Engineer: The surface this nanobody covers takes in a short strand, two helices and the loops that follow them, on the UPF0235 protein PHYC_00825 from Phycisphaerae.

The target sequence is: MRVKIEEEAKSRGSPPACRLSVKVVPGSRKSQIVGVLGDRLKIKVAAPPEDGRANRAMCELLAGALGISSRGVSVIAGLTHPEKTVRVEGLTGPQVRTRLGV

The starting binder is: QVQLQESGGGLVQPGGSLRLSCAASGDTSNILSVGWYRQAPGHQRELVAVKNIYILTLYTESVKGRFTISRDNARKMVYLQMNSLKPEDTAVYYCNALRVTYRGGYRIGTDYWGQGTQVTVSS

A model of the two together, with the target as the first chain:
């Protein structure tokens, strides 16, 4: 099963955007993308649970791996749940797959 | 601009080994990620292996334990060691690199691809 990535419907002239399904594992000693779990990208974060810092750390990690700025990566669902949906601006679904190896 | 050139493909019997090489030239600064992909006739290009500092080194399931990606930054080389080859590994293998640059304060990644090298595993 492949990681679920859904492209957003295009508006004329707007950059591409897509939505990535992830599973966050808290309490790690370092933050790292570690593989696939079902249709979700499995991500370890070092940040403790809660106050938005874990979500920001995850978004920074993803932006780093994708080669884009962190302002282009945001959590849009599952803010307090390990299973989250992340919006990625500026890349197509195939570009995200290539850069993350999924 | 980055240019990638693969070599080391060929014809091999099942169970055999090959080592693919990818030479990078041009402006090779700030290469964030390197990888190997393959494409069999009638199939989409698929991941074989990727090496990125933010990601635990990833291999597609069918090659785990048999293939190893490595990178020599001093020689500007990427390698794929392929052991215990099977007919299902027959494909064109492509080297990929992701280079990051900055334009007007934006971080921009650009993907570069080689032209491919044929690997054929005949039964």
């Amino acid at each position: 099963m492949r990681v679920k990535i859904e492209e957003e419907a295009k508006s004329r002239g707007s950059p591409p955007a897509c939505r990535l399904s992830v599973k966050v594992v808290p309490g790690s000693r370092k933050s790292q993308i570690v593989g696939v779990l079902g249709d979700r990208l499995k991500i370890k974060v070092a940040a403790p649970p809660e106050d938005g810092r874990a979500n920001r750390a995850m978004c920074e990690l993803l932006a780093g791996a994708l080669g884009i700025s962190s302002r282009g990566v945001s959590v849009i669902a599952g803010l307090t749940h390990p299973e989250k949906t992340v919006r990625v601006e500026g890349l197509t679904g195939p570009q995200v797959r290539t850069r993350l190896g999924v | 601009q980055v240019q990638l050139q693969e070599s080391g493909g060929g014809l091999v019997q099942p169970g055999g080994s090959l080592r693919l090489s990818c030479a990078a030239s041009g402006d090779t600064s700030n290469i964030l990620s390197v990888g190997w992909y393959r494409q069999a006739p009638g199939h989409q290009r698929e991941l074989v292996a990727v090496k990125n500092i933010y990601i635990l080194t990833l291999y597609t399931e069918s090659v785990k334990g048999r293939f190893t990606i490595s990178r020599d930054n001093a020689r500007k080389m990427v390698y794929l060691q392929m052991n215990s080859l099977k007919p299902e590994d027959t494909a064109v293998y492509y080297c990929n690199a992701l280079r990051v640059t900055y334009r007007g304060g934006y971080r921009i990644g650009t993907d570069y691809w080689g032209q491919g090298t044929q690997v054929t595993v005949s039964s």

Numbering runs sequentially along each chain, with no antibody scheme. How do the two meet?

Analyst: Every structure and outcome here is computed, not measured. The binder's CDR2 pairs backbone to backbone with target I33 and lies against the helix carrying A65. CDR3 reaches target G67 through R71, along with R99, while the framework covers target T98 and G101. Each variant is compared with the running best, initially the starting design.

Engineer: In CDR3, binder R107 hydrogen-bonds to the backbone of target A63 and G64 and rests against G67 and I68. Does R107->P make this a weaker binder?

Analyst: No, a stronger one by prediction, and it becomes the running best. Proline gives up those bonds and sits against target I68 and S69, while binder Y106 also reaches S69. The ring may stiffen CDR3 in a useful shape.

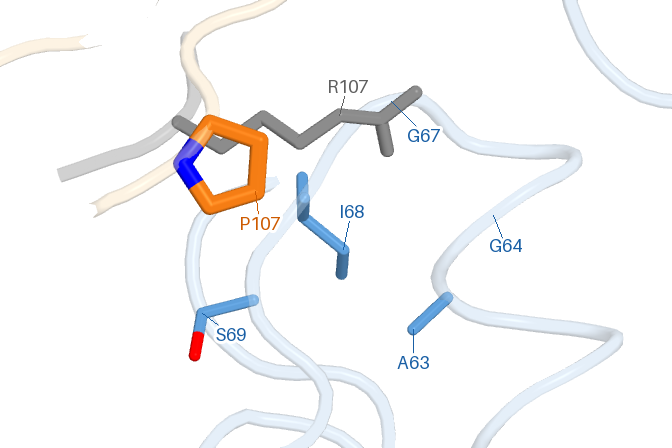
R107->P near target A63, G64 and G67 through S69, with the old side chain gray, the new one orange and target residues blue. The close-ups each come from a single predicted structure, whose polar contacts are dashed; the text counts only contacts that most of the models share.

Engineer: Binder V100, also in CDR3, only grazes target G67. What's the binding outcome of V100->A?

Analyst: A large predicted reduction, with no reliable docking arrangement. So faint a contact doesn't explain that; valine may support the binder's own loop.

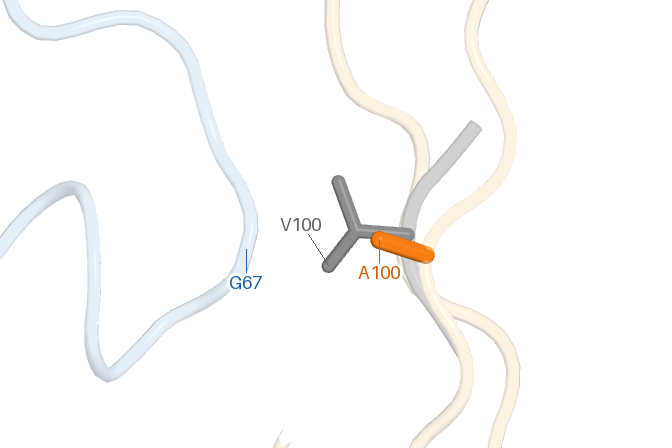
V100->A beside target G67.

Engineer: In CDR2, binder L56 touches target Q32 and shares a backbone hydrogen bond with I33. Explain briefly how L56->P changes binding.

Analyst: It erodes predicted binding. Proline touches target V34 and binder N52 gains a bond to target R99, but positions 54 and 56 both lose their backbone bonds to target I33. Proline lacks an amide hydrogen and restricts the backbone, which probably spoils the pairing.

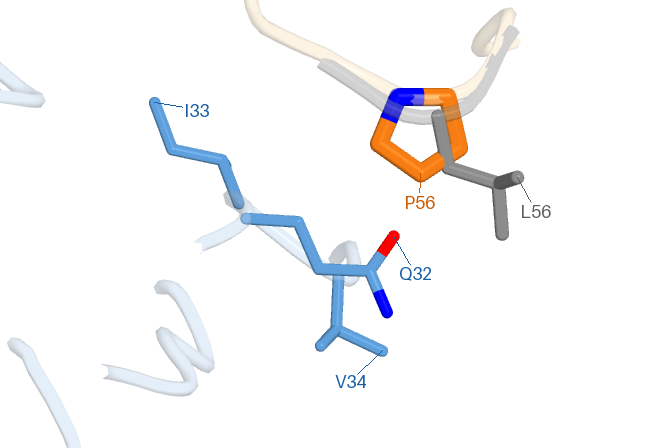
L56->P alongside target Q32, I33 and V34.

Engineer: The backbone of binder G109, in CDR3, hydrogen-bonds to target R99 and to the backbone of G67. Does G109->F help or hurt?

Analyst: It hurts predicted binding badly, and no dependable complex emerges. Such a close backbone approach probably leaves no room for a ring, or needs glycine's flexibility.

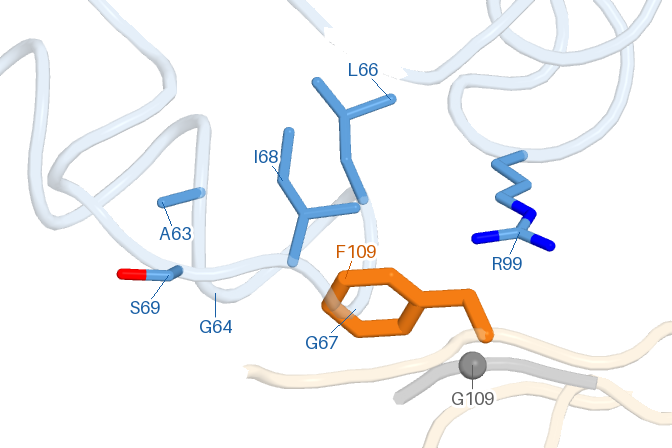
G109->F laid onto the earlier design's pose, near target A63, G64, L66 through S69 and R99.

Engineer: Binder L56 still meets target Q32 and I33, and Y106 lies against target S69 and R71. Is the L56->A + Y106->R variant predicted to strengthen or weaken binding?

Analyst: Predicted to strengthen it, so both edits join the running best. Alanine keeps the Q32 contact and the I33 backbone bond, suggesting that leucine's bulk is unnecessary. Arginine finds no lasting partner on the target. Neither edit can be credited separately.

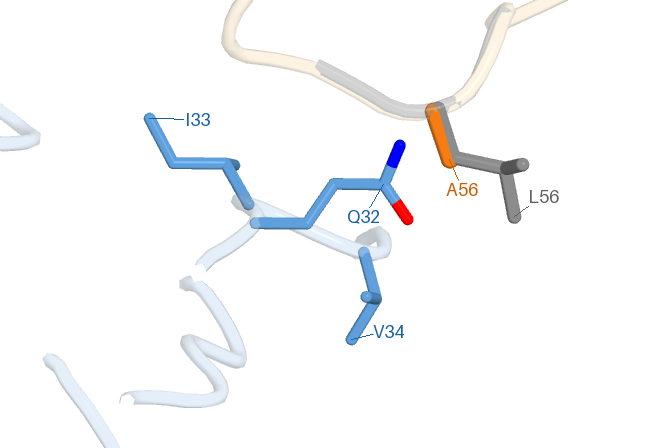
L56->A alongside target Q32, I33 and V34.

Engineer: Back to binder V100 and its faint contact with target G67. Does V100->I weaken the binder?

Analyst: Yes, it is predicted to be weaker, although isoleucine touches G67 more fully. With both a smaller and a larger side chain faring worse, valine's size seems to suit the loop.

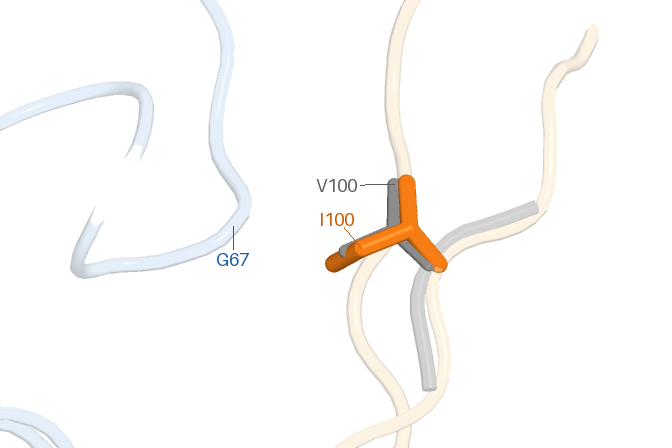
V100->I beside target G67.

Engineer: Binder R106 has no consistent partner, and P107 rests on target I68 and S69. What's the outcome of R106->E + P107->N?

Analyst: A large reduction in predicted binding. Glutamate forms a salt bridge with target R71, but asparagine merely brushes G67 through S69, and binder A56 loses target Q32. Losing proline's rigidity may outweigh the charge pairing, though the two effects aren't separated.

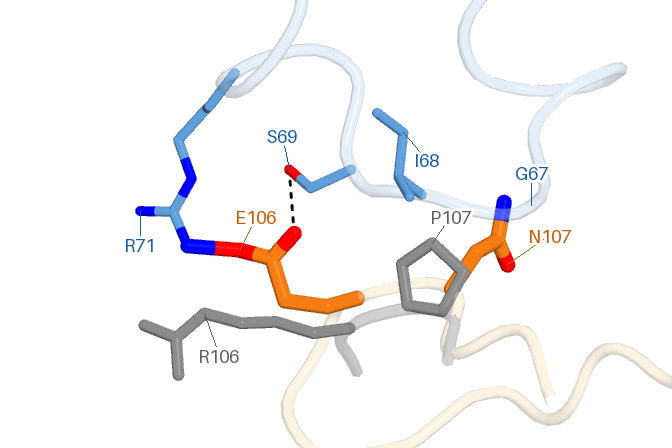
R106->E + P107->N near target G67, I68, S69 and R71.

Engineer: Binder L58, in CDR2, lies against target G101. How does L58->T change binding?

Analyst: It boosts predicted binding greatly and becomes the running best. Threonine hardly reaches G101, so added contact isn't the explanation. A smaller, polar side chain may relieve crowding or suit a partly exposed edge.

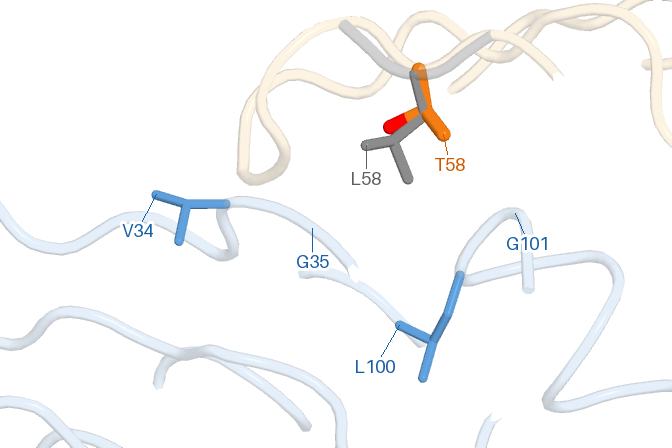
L58->T near target V34, G35, L100 and G101.

Engineer: Binder Y54, in CDR2, pairs with the backbone of target I33 and covers L61, G64 and A65. Does Y54->I help or hurt?

Analyst: It hurts considerably in the prediction. Isoleucine still touches all three helix residues, but the I33 bond goes, as does the bond from binder N52 to target A65. The flat ring may seat CDR2 in a way a branched side chain cannot.

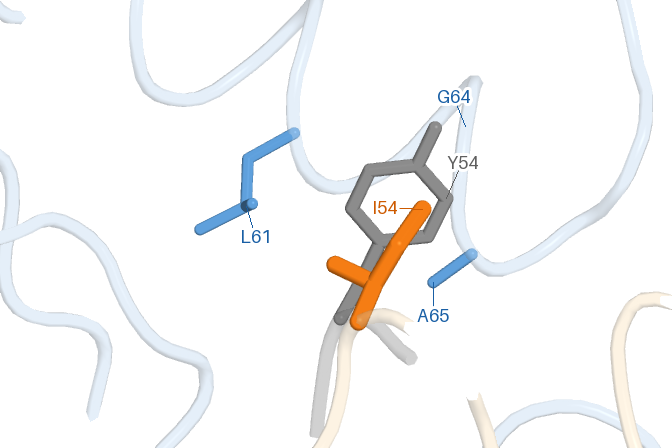
Y54->I against target L61, G64 and A65.

Engineer: Binder N96, at the base of CDR3, just brushes target T98. Is N96->S predicted to strengthen or weaken binding?

Analyst: Neither; predicted binding stays about the same, and the running best keeps asparagine. Serine makes no persistent target contact, so that light touch probably contributes little.

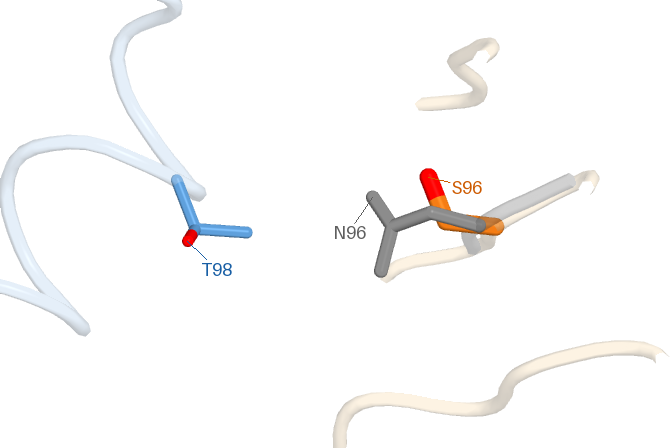
N96->S near target T98.

Engineer: In CDR2, binder N52 hydrogen-bonds to the backbone of target A65. Does N52->V make a weaker binder?

Analyst: Yes, far weaker by prediction, with no convincing placement on the target. Valine's side chain cannot hydrogen-bond, so it probably removes an anchor at the end of the helix.

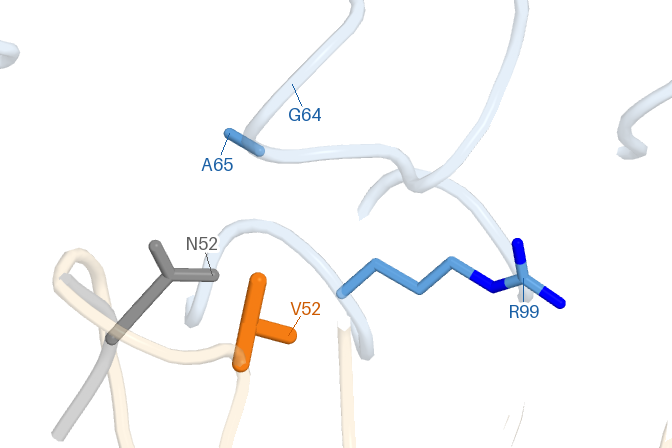
N52->V near target G64, A65 and R99.

Engineer: Binder I55, in CDR2, touches target I33, A65 and L100, while binder L98, in CDR3, leans on target R99. What comes of I55->L + L98->W?

Analyst: A steep predicted reduction, and the binder has no well-defined position. Tryptophan may be too bulky, or leucine may be the wrong shape at 55; this variant can't distinguish them.

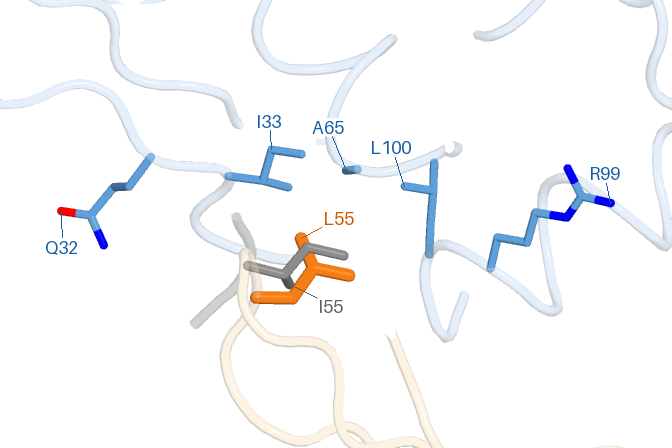
I55->L near target Q32, I33, A65, R99 and L100.

Engineer: Take binder L98 alone, against target R99. How does L98->F change binding?

Analyst: It erodes predicted binding severely. Phenylalanine keeps R99 and adds target L66, and binder P107 gains target G67. However, binder Y37 stops packing against target T98, and the hydrogen bonds from binder N52 to target A65 and binder G109 to target G67 disappear. The ring probably wedges the surfaces out of register.

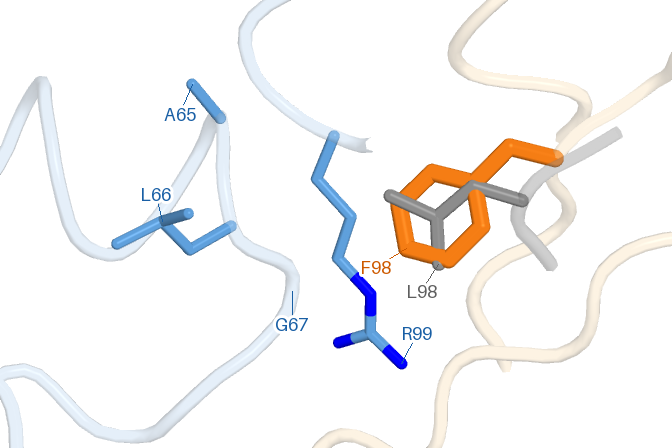
L98->F near target A65, L66, G67 and R99.

Engineer: Binder Y54 meets target I33, L61, G64 and A65, and I55 touches target I33, A65 and L100. Does Y54->I + I55->Y help or hurt?

Analyst: It hurts predicted binding greatly. The new tyrosine keeps the contacts at 55 and bonds to the backbone of target R99, L100 and G101. Yet position 54 loses target L61, both backbone bonds to I33 vanish, and binder N52 lets go of target A65. Y54->I is already costly alone, and the added bonds don't rescue it.

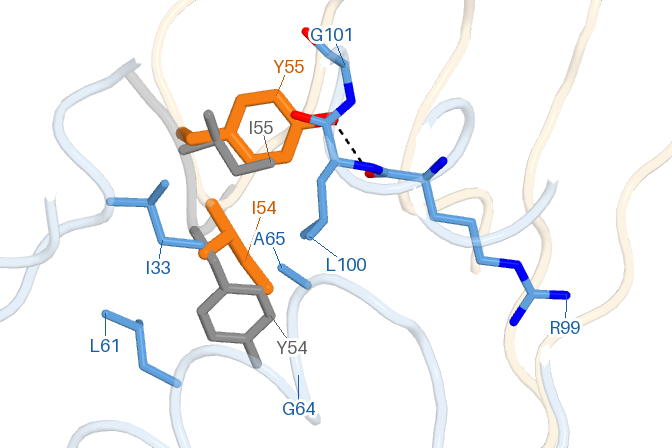
Y54->I + I55->Y among target I33, L61, G64, A65 and R99 through G101.

Engineer: Binder T110, in CDR3, only skims target R99. Is T110->L predicted to strengthen or weaken binding?

Analyst: Neither; the prediction is about level, so threonine stays. Leucine also just skims R99, although binder R106 now touches target R71. This side chain probably points mostly away from the interface.

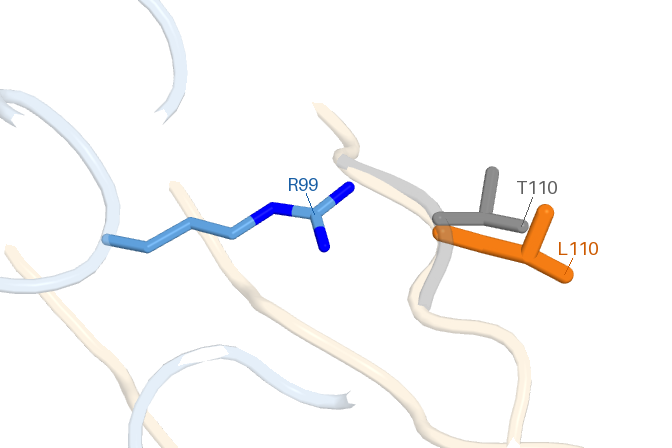
T110->L near target R99.

Engineer: Binder L32, in CDR1, rests on target A65, and I55 touches target I33, A65 and L100. Does L32->I + I55->V weaken the binder?

Analyst: No, it is predicted to be stronger, and both edits enter the running best. Isoleucine keeps A65, while valine retains only I33. Binder N52 now packs against target A65 and adds a bond to the backbone of R99. The trimmed side chain may let N52 settle closer, but neither edit is isolated.

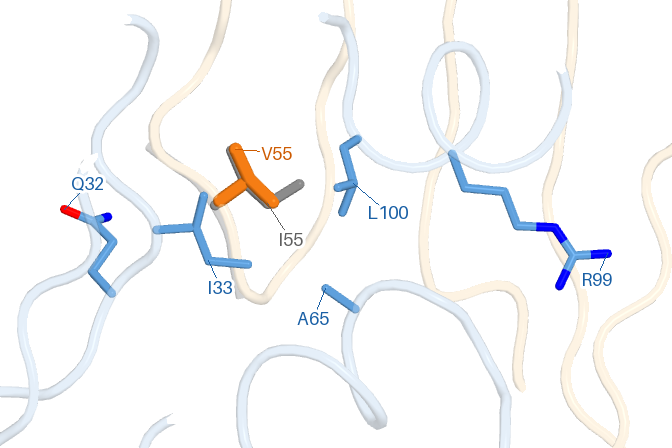
I55->V near target Q32, I33, A65, R99 and L100.

Engineer: Binder V50, in CDR2, contacts target G101, and L98 contacts target R99. What's the binding outcome of V50->N + L98->K?

Analyst: A large predicted reduction, with no trustworthy bound structure. Both edits put polar groups into nonpolar contacts, and lysine brings a positive charge near target R99. Either could be responsible.

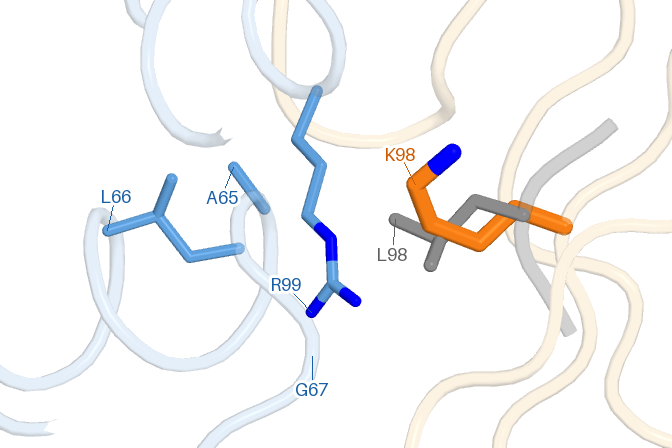
L98->K near target A65, L66, G67 and R99.

Engineer: Binder I32 sits against target A65. How does I32->W change binding?

Analyst: It erodes predicted binding, so isoleucine stays. Tryptophan touches target G64 instead of A65, probably because it is too large for the spot that leucine and isoleucine occupy.

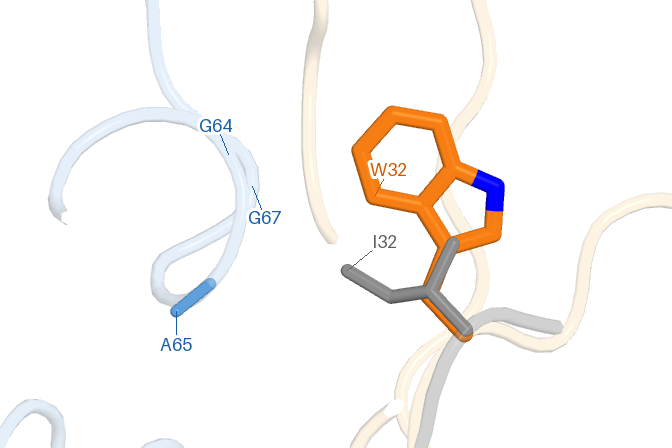
I32->W near target G64, A65 and G67.

Engineer: Which design comes out best overall?

Analyst: The one carrying L32->I + I55->V + L56->A + L58->T + Y106->R + R107->P. Its interface is confidently modelled, and its predicted binding is far better than the starting design's.

Its sequence is: QVQLQESGGGLVQPGGSLRLSCAASGDTSNIISVGWYRQAPGHQRELVAVKNIYVATTYTESVKGRFTISRDNARKMVYLQMNSLKPEDTAVYYCNALRVTYRGGRPIGTDYWGQGTQVTVSS

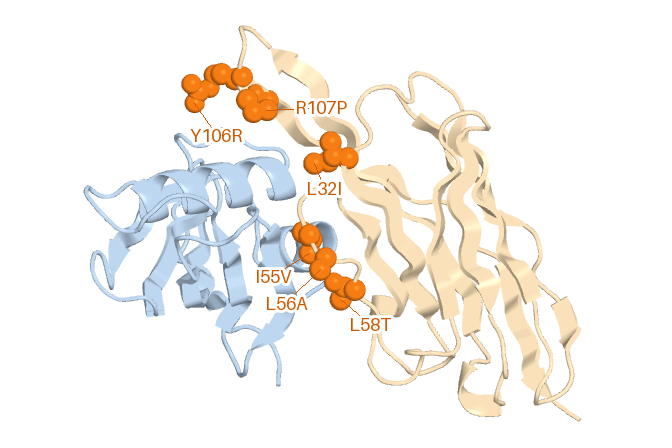
The whole final complex, with the target pale blue, the binder pale orange and side chains that differ from the start as orange spheres.

Engineer: So what does this target want from a binder?

Analyst: The predictions favor a close fit to its backbone. Binder Y54 and A56 pair with target I33, with an aromatic ring preferred at 54 and a small residue other than proline sufficient at 56. Binder N52 supplies a polar side chain for the backbone of target A65 and R99, and G109 lets CDR3 approach target G67 and R99.

Around these, they favor modest aliphatic side chains at binder 32, 55, 98 and 100, threonine at 58 and proline at 107. The binder's salt bridge from D111 to target R99 is present at both start and finish, as are the contacts of binder Y37 and W113 with target T98 and of binder L47 and V50 with target G101, though none is tested alone. Binder 96 and 110 tolerate the edits tried.

They disfavor bulky rings at binder 32, 98 and 109, a nonpolar residue at 52, and resizing V100. Above all, a new contact or salt bridge is no guarantee of better predicted binding, especially when it costs the hydrogen bonds to the target's backbone.